Substitutions in an antibody Fv against YdgT

The target is the transcription modulator YdgT from Erwiniaceae, possibly a single domain of it, and the binder is an antibody Fv. Nothing is measured in the lab: both the structures and the effects of substitutions are computed.

Target: MTAQDYLFKFRKVNSLESLEKLFDHLNYSLTDDADLIQMYRAADHRRAELVSGGRLFDLGCVPKTVWRYVV

Starting design: VH: QVQLQQSGPGLVKPSQTLSLTCGISGDSITSSFVSWNWLRQSPSRGLEWLGRTNPKYSSGNDYAVSMKSRITINPDTSRNQFSLQLNSVTPEDTAVYYCARERVLGLGFAGWALDVWGRGTLVTVSS VL: QSVLTQPPSASGTPGQRVTISCSGSSSSDLHDIFNWYQQVPGKPPKLLIYYNNQRASGVSDRFSGSKSGTSASLAISGLQSEDEADYYCEALDILTLAAVFGGGTKLTVL

Here is the predicted structure of the unmutated complex.
Amino acid sequence: MTAQDYLFKFRKVNSLESLEKLFDHLNYSLTDDADLIQMYRAADHRRAELVSGGRLFDLGCVPKTVWRYVV
Amino acid sequence: QVQLQQSGPGLVKPSQTLSLTCGISGDSITSSFVSWNWLRQSPSRGLEWLGRTNPKYSSGNDYAVSMKSRITINPDTSRNQFSLQLNSVTPEDTAVYYCARERVLGLGFAGWALDVWGRGTLVTVSS
Amino acid sequence: QSVLTQPPSASGTPGQRVTISCSGSSSSDLHDIFNWYQQVPGKPPKLLIYYNNQRASGVSDRFSGSKSGTSASLAISGLQSEDEADYYCEALDILTLAAVFGGGTKLTVL
């Protein structure tokens, strides 16, 4: 699956707490390194969206200033 | 107005495949921020979600854990419809089957909900 | 698998307020965003409340929703005979992305 595909799954949840639960589940269950990389990219993108009050950004288009709020 | 038109046989024999189709009018199956779902309802199991397809995002389908081995949901973008196939049916699969649109409502991330439903199709599994 | 529990029935008299509860297990697998659906006999379910407390288009302001942790409540004020229906709560299972429905509550208007 691509990062865009994983991002659609992560966009089903609306809180950082729920996001981290889904992330931990996928991180445990996925075994393919290419899938894990795409999933990690999508999870970080969704973290940025959620800390921005739920704003949607196109993949790869998160402003630099937003990233300082992502832990 | 968005409407969902269900079609398919109302009687299926045990061990056969249940097949239903949901046609979409007033919306596109590839619309952003939507998913297309199948559900069913019976007196013994209540309202039960079966699965969804997300044709816009190629994210793969999500299926109920209990159904994963028997269920397939296929989008048909050229006909603006999606189908349900349920293999190896038993009388416990007798139910009213619904298709439904799931979408994000409100501005931004207000929530995902099943906002448009088909009329339902009674499917009886009987020898 | 995650479970949502509702009372099987509720009742009230016209003009009264009634509430219907929906309880998730204390497990952390349910998303804390709840939807409510109304089903009049012989019809499909209809979206009533989404995102805990937002009314769907065309839904009377007599209907309201609330959430506390993994529990949700639907309130109907100014009860009318037309409110006699089955009511279902729904939430997402975070791990499977499955929609999970409560068992439904049959509301009778006396």
């Amino acid at each position: 699956m691509t990062a865009q595909d994983y991002l659609f799954k992560f966009r089903k949840v609306n809180s950082l707490e729920s996001l981290e639960k889904l992330f931990d589940h996928l991180n445990y269950s996925l075994t393919d390194d290419a899938d894990l990389i795409q999933m990690y990219r999508a999870a970080d993108h969704r973290r940025a969206e959620l800390v921005s009050g739920g704003r949607l950004f196109d993949l790869g288009c998160v402003p630099k200033t937003v990233w300082r709020y992502v832990v | 107005q968005v409407q969902l038109q269900q079609s398919g046989p109302g009687l299926v024999k045990p061990s056969q495949t249940l097949s239903l189709t949901c046609g979409i009018s007033g919306d596109s199956i590839t619309s952003s921020f939507v998913s297309w779902n199948w559900l069913r309802q019976s007196p013994s199991r209540g309202l039960e979600w079966l699965g969804r397809t997300n044709p816009k995002y190629s994210s793969g389908n999500d299926y109920a854990v209990s159904m994963k081995s028997r269920i397939t949901i296929n989008p048909d973008t050229s006909r603006n419809q999606f189908s349900l196939q349920l293999n190896s049916v038993t009388p416990e699969d007798t139910a009213v089957y619904y298709c439904a649109r799931e979408r994000v409502l409100g501005l931004g991330f207000a929530g995902w909900a099943l906002d448009v439903w088909g009329r339902g199709t009674l499917v009886t599994v009987s020898s | 698998q995650s479970v949502l529990t509702q009372p099987p029935s509720a009742s009230g008299t016209p003009g009264q307020r009634v509430t219907i509860s929906c309880s998730g297990s204390s497990s952390s697998d349910l998303h804390d965003i709840f939807n409510w659906y109304q089903q009049v006999p012989g019809k499909p379910p209809k979206l009533l409340i989404y995102y805990n407390n937002q009314r769907a288009s065309g839904v009377s302001d007599r209907f309201s929703g609330s959430k506390s942790g993994t529990s949700a409540s639907l309130a109907i004020s100014g009860l009318q005979s037309e409110d006699e229906a089955d009511y279902y709560c729904e939430a997402l299972d975070i791990l499977t992305l499955a929609a999970v429905f409560g068992g439904g509550t049959k509301l009778t208007v006396l």

Numbering runs sequentially along each chain. Binder residues are marked HC (heavy chain) or LC (light chain), and unmarked residues belong to the target.

The starting design, our first lead, sits across two target helices and the loop between them. CDR-H2 covers Q4, D5 and F8 on the first helix. Nearby, K12 forms a salt bridge with HC E102 and lies against HC W112, while K9 pairs with HC D62. LC H31 meets the loop at V13 and N14, and CDR-L3 reaches S18, K21, L22 and H25 on the second helix.

1. What HC S58T + HC S59P does is reduce predicted binding. HC 58 only grazes D5 as either serine or threonine. HC S59 rests against M1 and D5, whereas proline loses M1 and hardly reaches D5. That loss may explain the drop, though the two substitutions are not separated here.

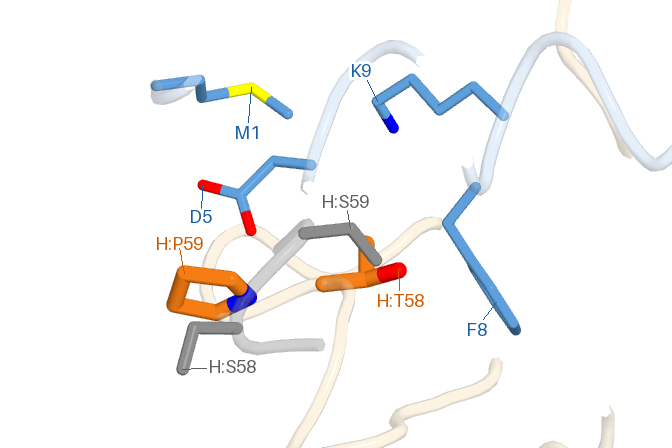
HC S58T + HC S59P beside target M1, D5, F8 and K9, with old side chains gray, new ones orange and target residues blue. Throughout, dashed lines are the polar contacts of just the one model drawn; the description keeps to bonds found in a majority of the models.

2. When HC S59Y is introduced into the current lead, predicted binding is weakened. Tyrosine keeps the serine's contacts with M1 and D5 and adds F8 and K9, while HC F33 picks up R11. More contact is not necessarily a better fit, and the ring may be awkward to accommodate so close to the helix.

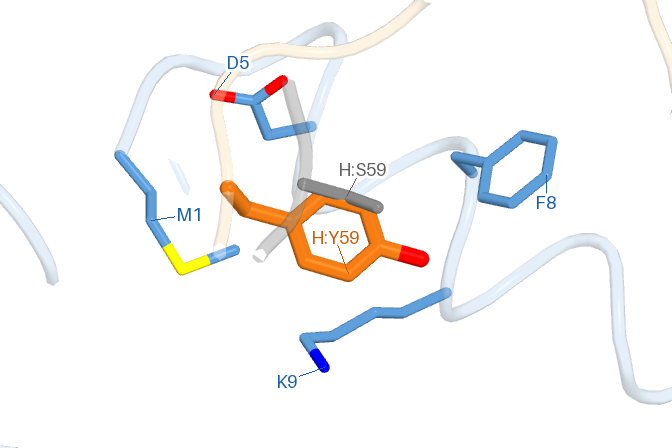
HC S59Y with target M1, D5, F8 and K9.

3. The modeled complex suggests that HC F33V + LC Y51F leaves binding about where it is. The shorter valine gives up L56, as does HC F109, while LC F51 and HC A110 settle against N14. Either these shifts offset each other or the L56 contacts matter little. The lead stays the same.

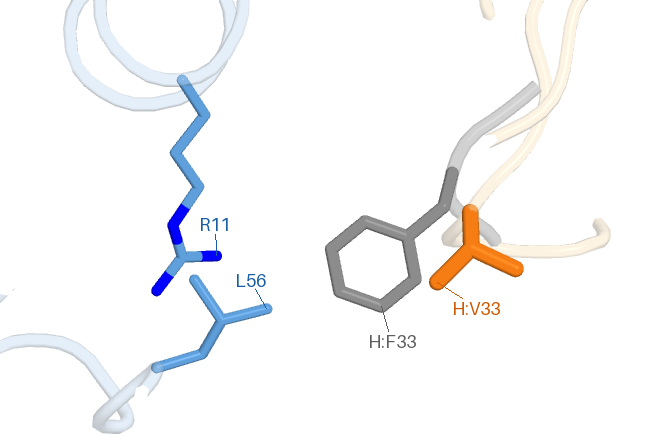
HC F33V with target R11 and L56.

4. The effect of HC K56Q + HC L107Y is to boost predicted binding, and both are carried forward. Neither position touches the target consistently, before or after, so the contacts do not explain the gain. Removing a positive charge near a lysine-rich surface or altering a loop's shape could contribute, but both are conjecture.

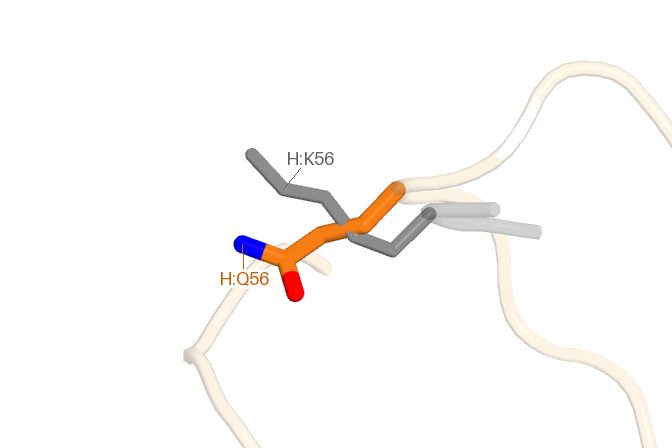
HC K56Q, with no target residue close enough to be drawn.

5. With HC F33L + LC I33L + LC L95E in the current lead, predicted binding is weaker. The three positions keep their respective partners, L56, N14 and H25, and LC H31 gains a hydrogen bond to S18. Glutamate puts a charge where leucine offered a nonpolar surface to H25, a plausible cost, but it is not tested alone.

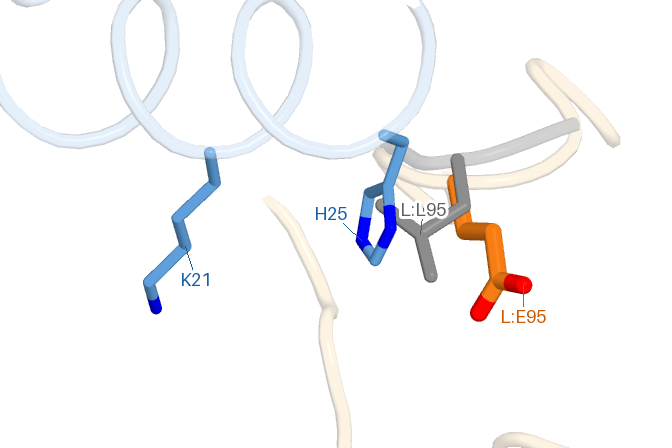
LC L95E with target K21 and H25.

6. The modeled complex suggests that HC S58P tightens binding, and it joins the lead. By this stage HC S58 hydrogen-bonds to D5 through both backbone and side chain, and proline gives up those bonds. In exchange, the HC G60 backbone bonds to K9, HC S59 meets M1 and LC L97 reaches L22. The benefit may come from how the surrounding residues settle.

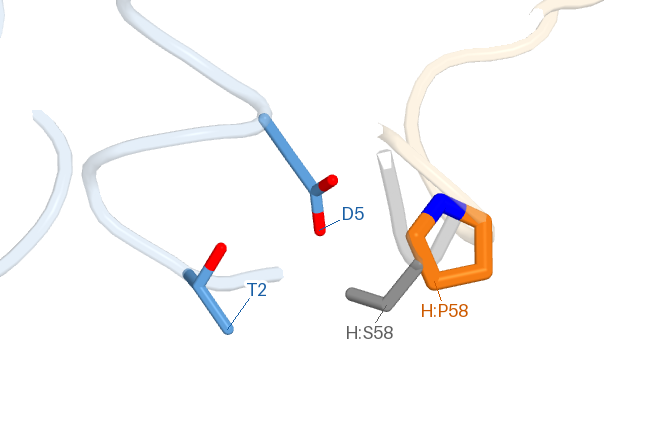
HC S58P with target T2 and D5.

7. What LC L97F does is lower predicted binding. Phenylalanine touches the same K9, K12 and L22 as leucine, but its surroundings shift. HC S59 gains contact with D5 and replaces HC G60 as the backbone partner of K9, while HC Y57 loses D5 and LC I94 loses L22. The ring seems too bulky for this spot between the helices.

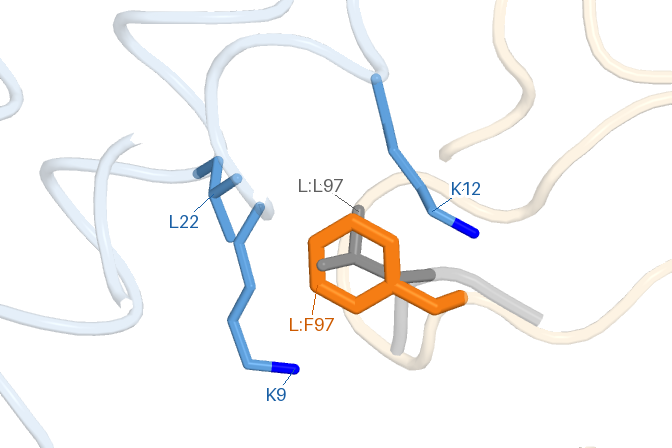
LC L97F with target K9, K12 and L22.

8. When HC S59A + LC L92I + LC L97Y enters the current lead, predicted binding is greatly weakened. The original residues touch M1 (HC S59), K12 (LC L92) and K9, K12 and L22 (LC L97). The variant cannot be placed reliably on the target, so there are no new contacts to read. Another ring at LC 97 is suspect after trial 7, but any of the three may contribute.

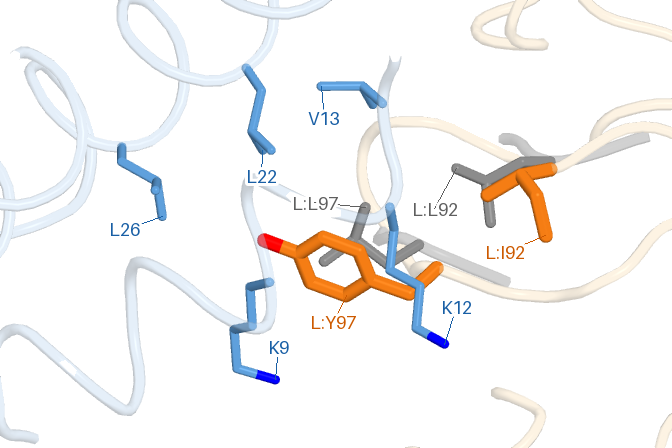
LC L97Y + LC L92I with target K9, K12, V13, L22 and L26.

9. The modeled complex suggests that HC Y57F + HC A110L + LC H31Q strengthens binding, and all three are kept. HC F57 covers Q4, D5 and F8 just as tyrosine does. Where alanine only brushes N14, HC L110 makes a backbone hydrogen bond to it and extends its side chain to R11 and L56. LC Q31 retains V13 and the bond to the N14 backbone, and adds one to the K12 backbone. HC S35 and HC R52 also engage K12, although LC L97 lets go of it. Added nonpolar surface and backbone bonding both look useful, but the credit cannot be divided.

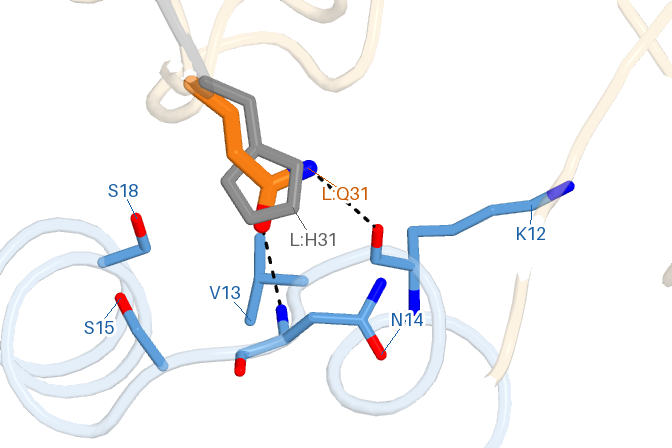
LC H31Q with target K12, V13, N14, S15 and S18.

10. HC F57L leaves predicted binding essentially as it is, and phenylalanine stays. Leucine covers the same Q4, D5 and F8, so an aromatic ring appears unnecessary. Elsewhere, HC S35 and HC R52 lose K12 and LC L97 loses L22, while LC Y51 gains N14 and LC I94 gains V13.

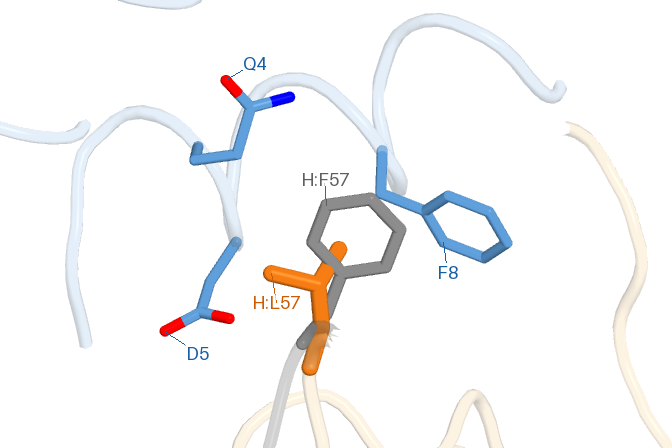
HC F57L with target Q4, D5 and F8.

11. When HC F57L + HC G60N + LC I94Q is introduced, predicted binding falls sharply. HC L57 keeps Q4 and F8 but loses D5. HC N60 puts a side chain against D5, F8 and K9, with hydrogen bonds to K9 and the D5 backbone. LC Q94 bonds to S18 but abandons the isoleucine's contacts with K21 and L22. Since HC F57L alone is tolerated, crowding at HC 60 or lost nonpolar contact at LC 94 is the likelier cause.

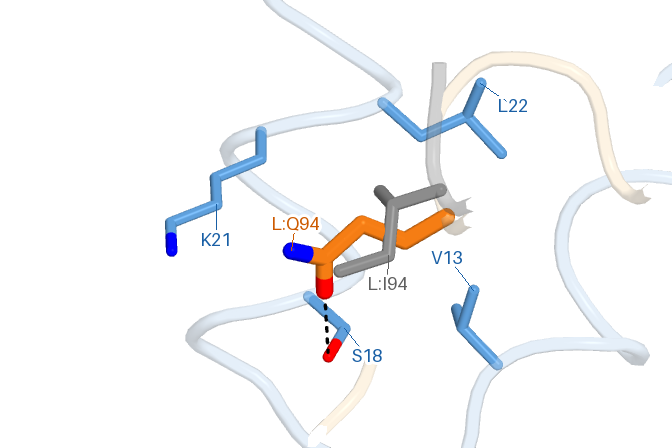
LC I94Q with target V13, S18, K21 and L22.

12. The modeled complex suggests that LC D32S makes no real difference to binding, and it is not kept. Neither aspartate nor serine has a lasting contact with the target, consistent with this charge contributing little.

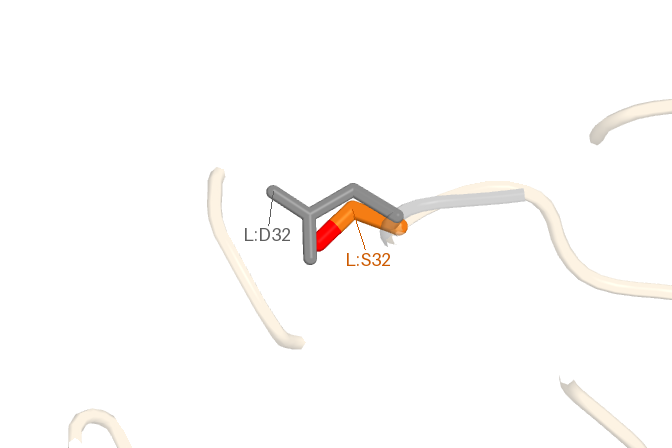
LC D32S, with no target residue near enough to be drawn.

13. What HC S59Y + HC G60L + HC W112D does is reduce predicted binding. HC Y59 keeps the serine's hydrogen bond to D5 and also leans against it. HC L60 retains the backbone bond to K9 while pressing on M1, D5, F8 and K9. HC D112 forms a salt bridge with K12, at the expense of tryptophan's contact with F8 and bond to the R11 backbone. HC S35 loses both F8 and K12. The new ion pair may be a poor trade for the broad ring, though HC S59Y is already unfavorable alone in trial 2.

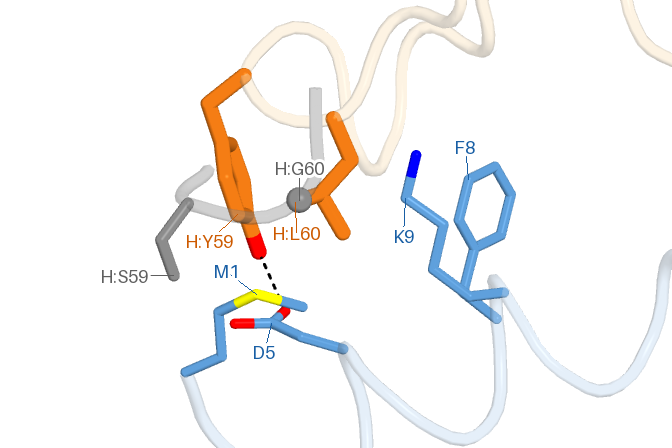
HC G60L + HC S59Y with target M1, D5, F8 and K9.

14. With LC I33N in the current lead, predicted binding is essentially unchanged. Isoleucine lies against N14, and asparagine hydrogen-bonds to it instead. This polar loop residue seems to accept either kind of partner, and isoleucine stays.

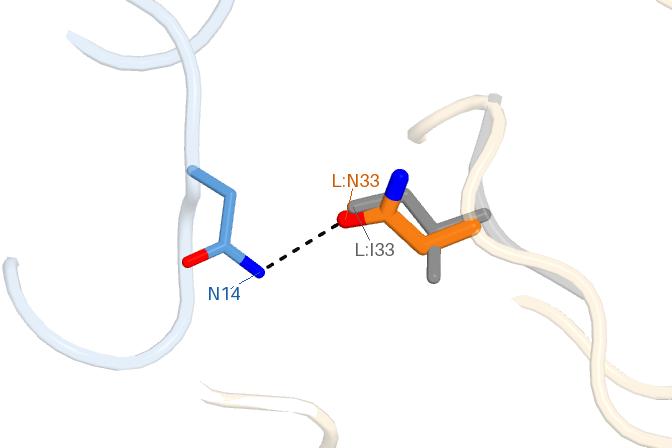
LC I33N with target N14.

15. The modeled complex suggests that HC F57Y + HC P58S + LC Q31H loosens binding. All three restore starting residues. HC Y57 covers the same patch, HC S58 regains a backbone bond to D5, and LC H31 keeps V13 and N14 but lacks the bond to the K12 backbone. HC S35 also loses F8, and LC L97 loses L22. The result agrees with trials 6 and 9 without isolating any one position.

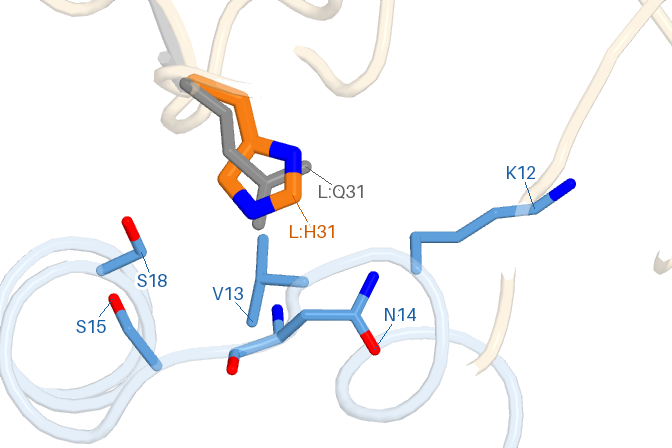
LC Q31H with target K12, V13, N14, S15 and S18.

16. HC P58T leaves predicted binding about the same, and proline stays. Threonine bonds to D5 through backbone and side chain where proline only skims it, but the HC S35 bond to K12 and the LC L97 contact with L22 disappear. Proline is apparently not uniquely suitable, and bonding to D5 from here brings no clear net gain.

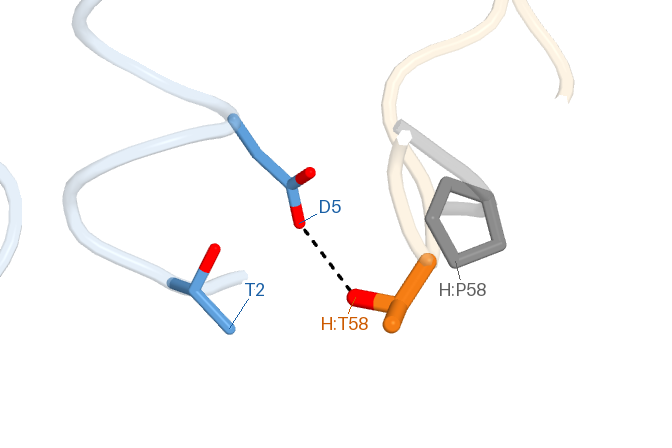
HC P58T with target T2 and D5.

The best design overall is the lead from trial 9, carrying HC K56Q + HC Y57F + HC S58P + HC L107Y + HC A110L + LC H31Q. Its interface is modeled with confidence, and its predicted binding is far better than that of the starting design.

Final design: VH: QVQLQQSGPGLVKPSQTLSLTCGISGDSITSSFVSWNWLRQSPSRGLEWLGRTNPQFPSGNDYAVSMKSRITINPDTSRNQFSLQLNSVTPEDTAVYYCARERVLGYGFLGWALDVWGRGTLVTVSS VL: QSVLTQPPSASGTPGQRVTISCSGSSSSDLQDIFNWYQQVPGKPPKLLIYYNNQRASGVSDRFSGSKSGTSASLAISGLQSEDEADYYCEALDILTLAAVFGGGTKLTVL

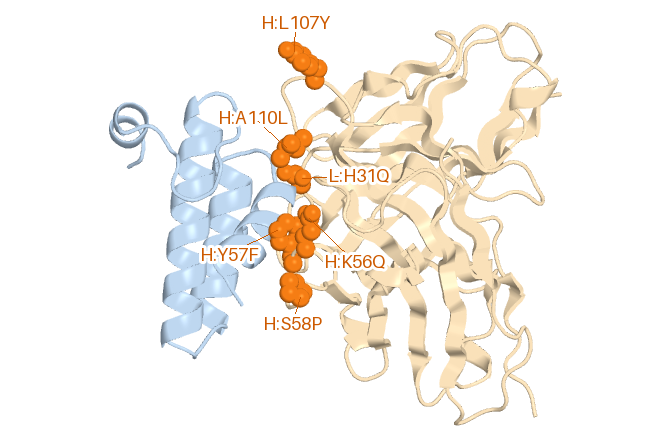
The whole final complex, with the target pale blue, the binder pale orange and side chains that differ from the start as orange spheres.

The predictions favor a binder that surrounds the first helix at F8, K9 and K12. In the best design, HC W112 spans F8 and K12, acidic HC E102 and HC D62 pair with K12 and K9 respectively, and HC S35 hydrogen-bonds to K12. Phenylalanine or leucine at HC 57 covers Q4, D5 and F8. Next to it, the predictions favor proline or threonine at HC 58 and the small HC S59 and HC G60, which bond to D5 and K9.

At the loop, the favored combination includes LC Q31, bonding to the K12 and N14 backbones, and HC L110, reaching R11, N14 and L56. The second helix appears to suit aliphatic side chains: LC I94, LC L95 and LC L97 together cover S18, K21, L22 and H25. LC 32 and LC 33 tolerate the polar replacements tried.

The clearest things to avoid, each predicted to weaken binding alone, are tyrosine at HC 59 and phenylalanine at LC 97. Larger residues at HC 60, polar ones at LC 94 or LC 95, and aspartate at HC 112 are also suspect, though tested only in combinations. Across these predictions, extra contacts or hydrogen bonds alone are a poor guide to a better design.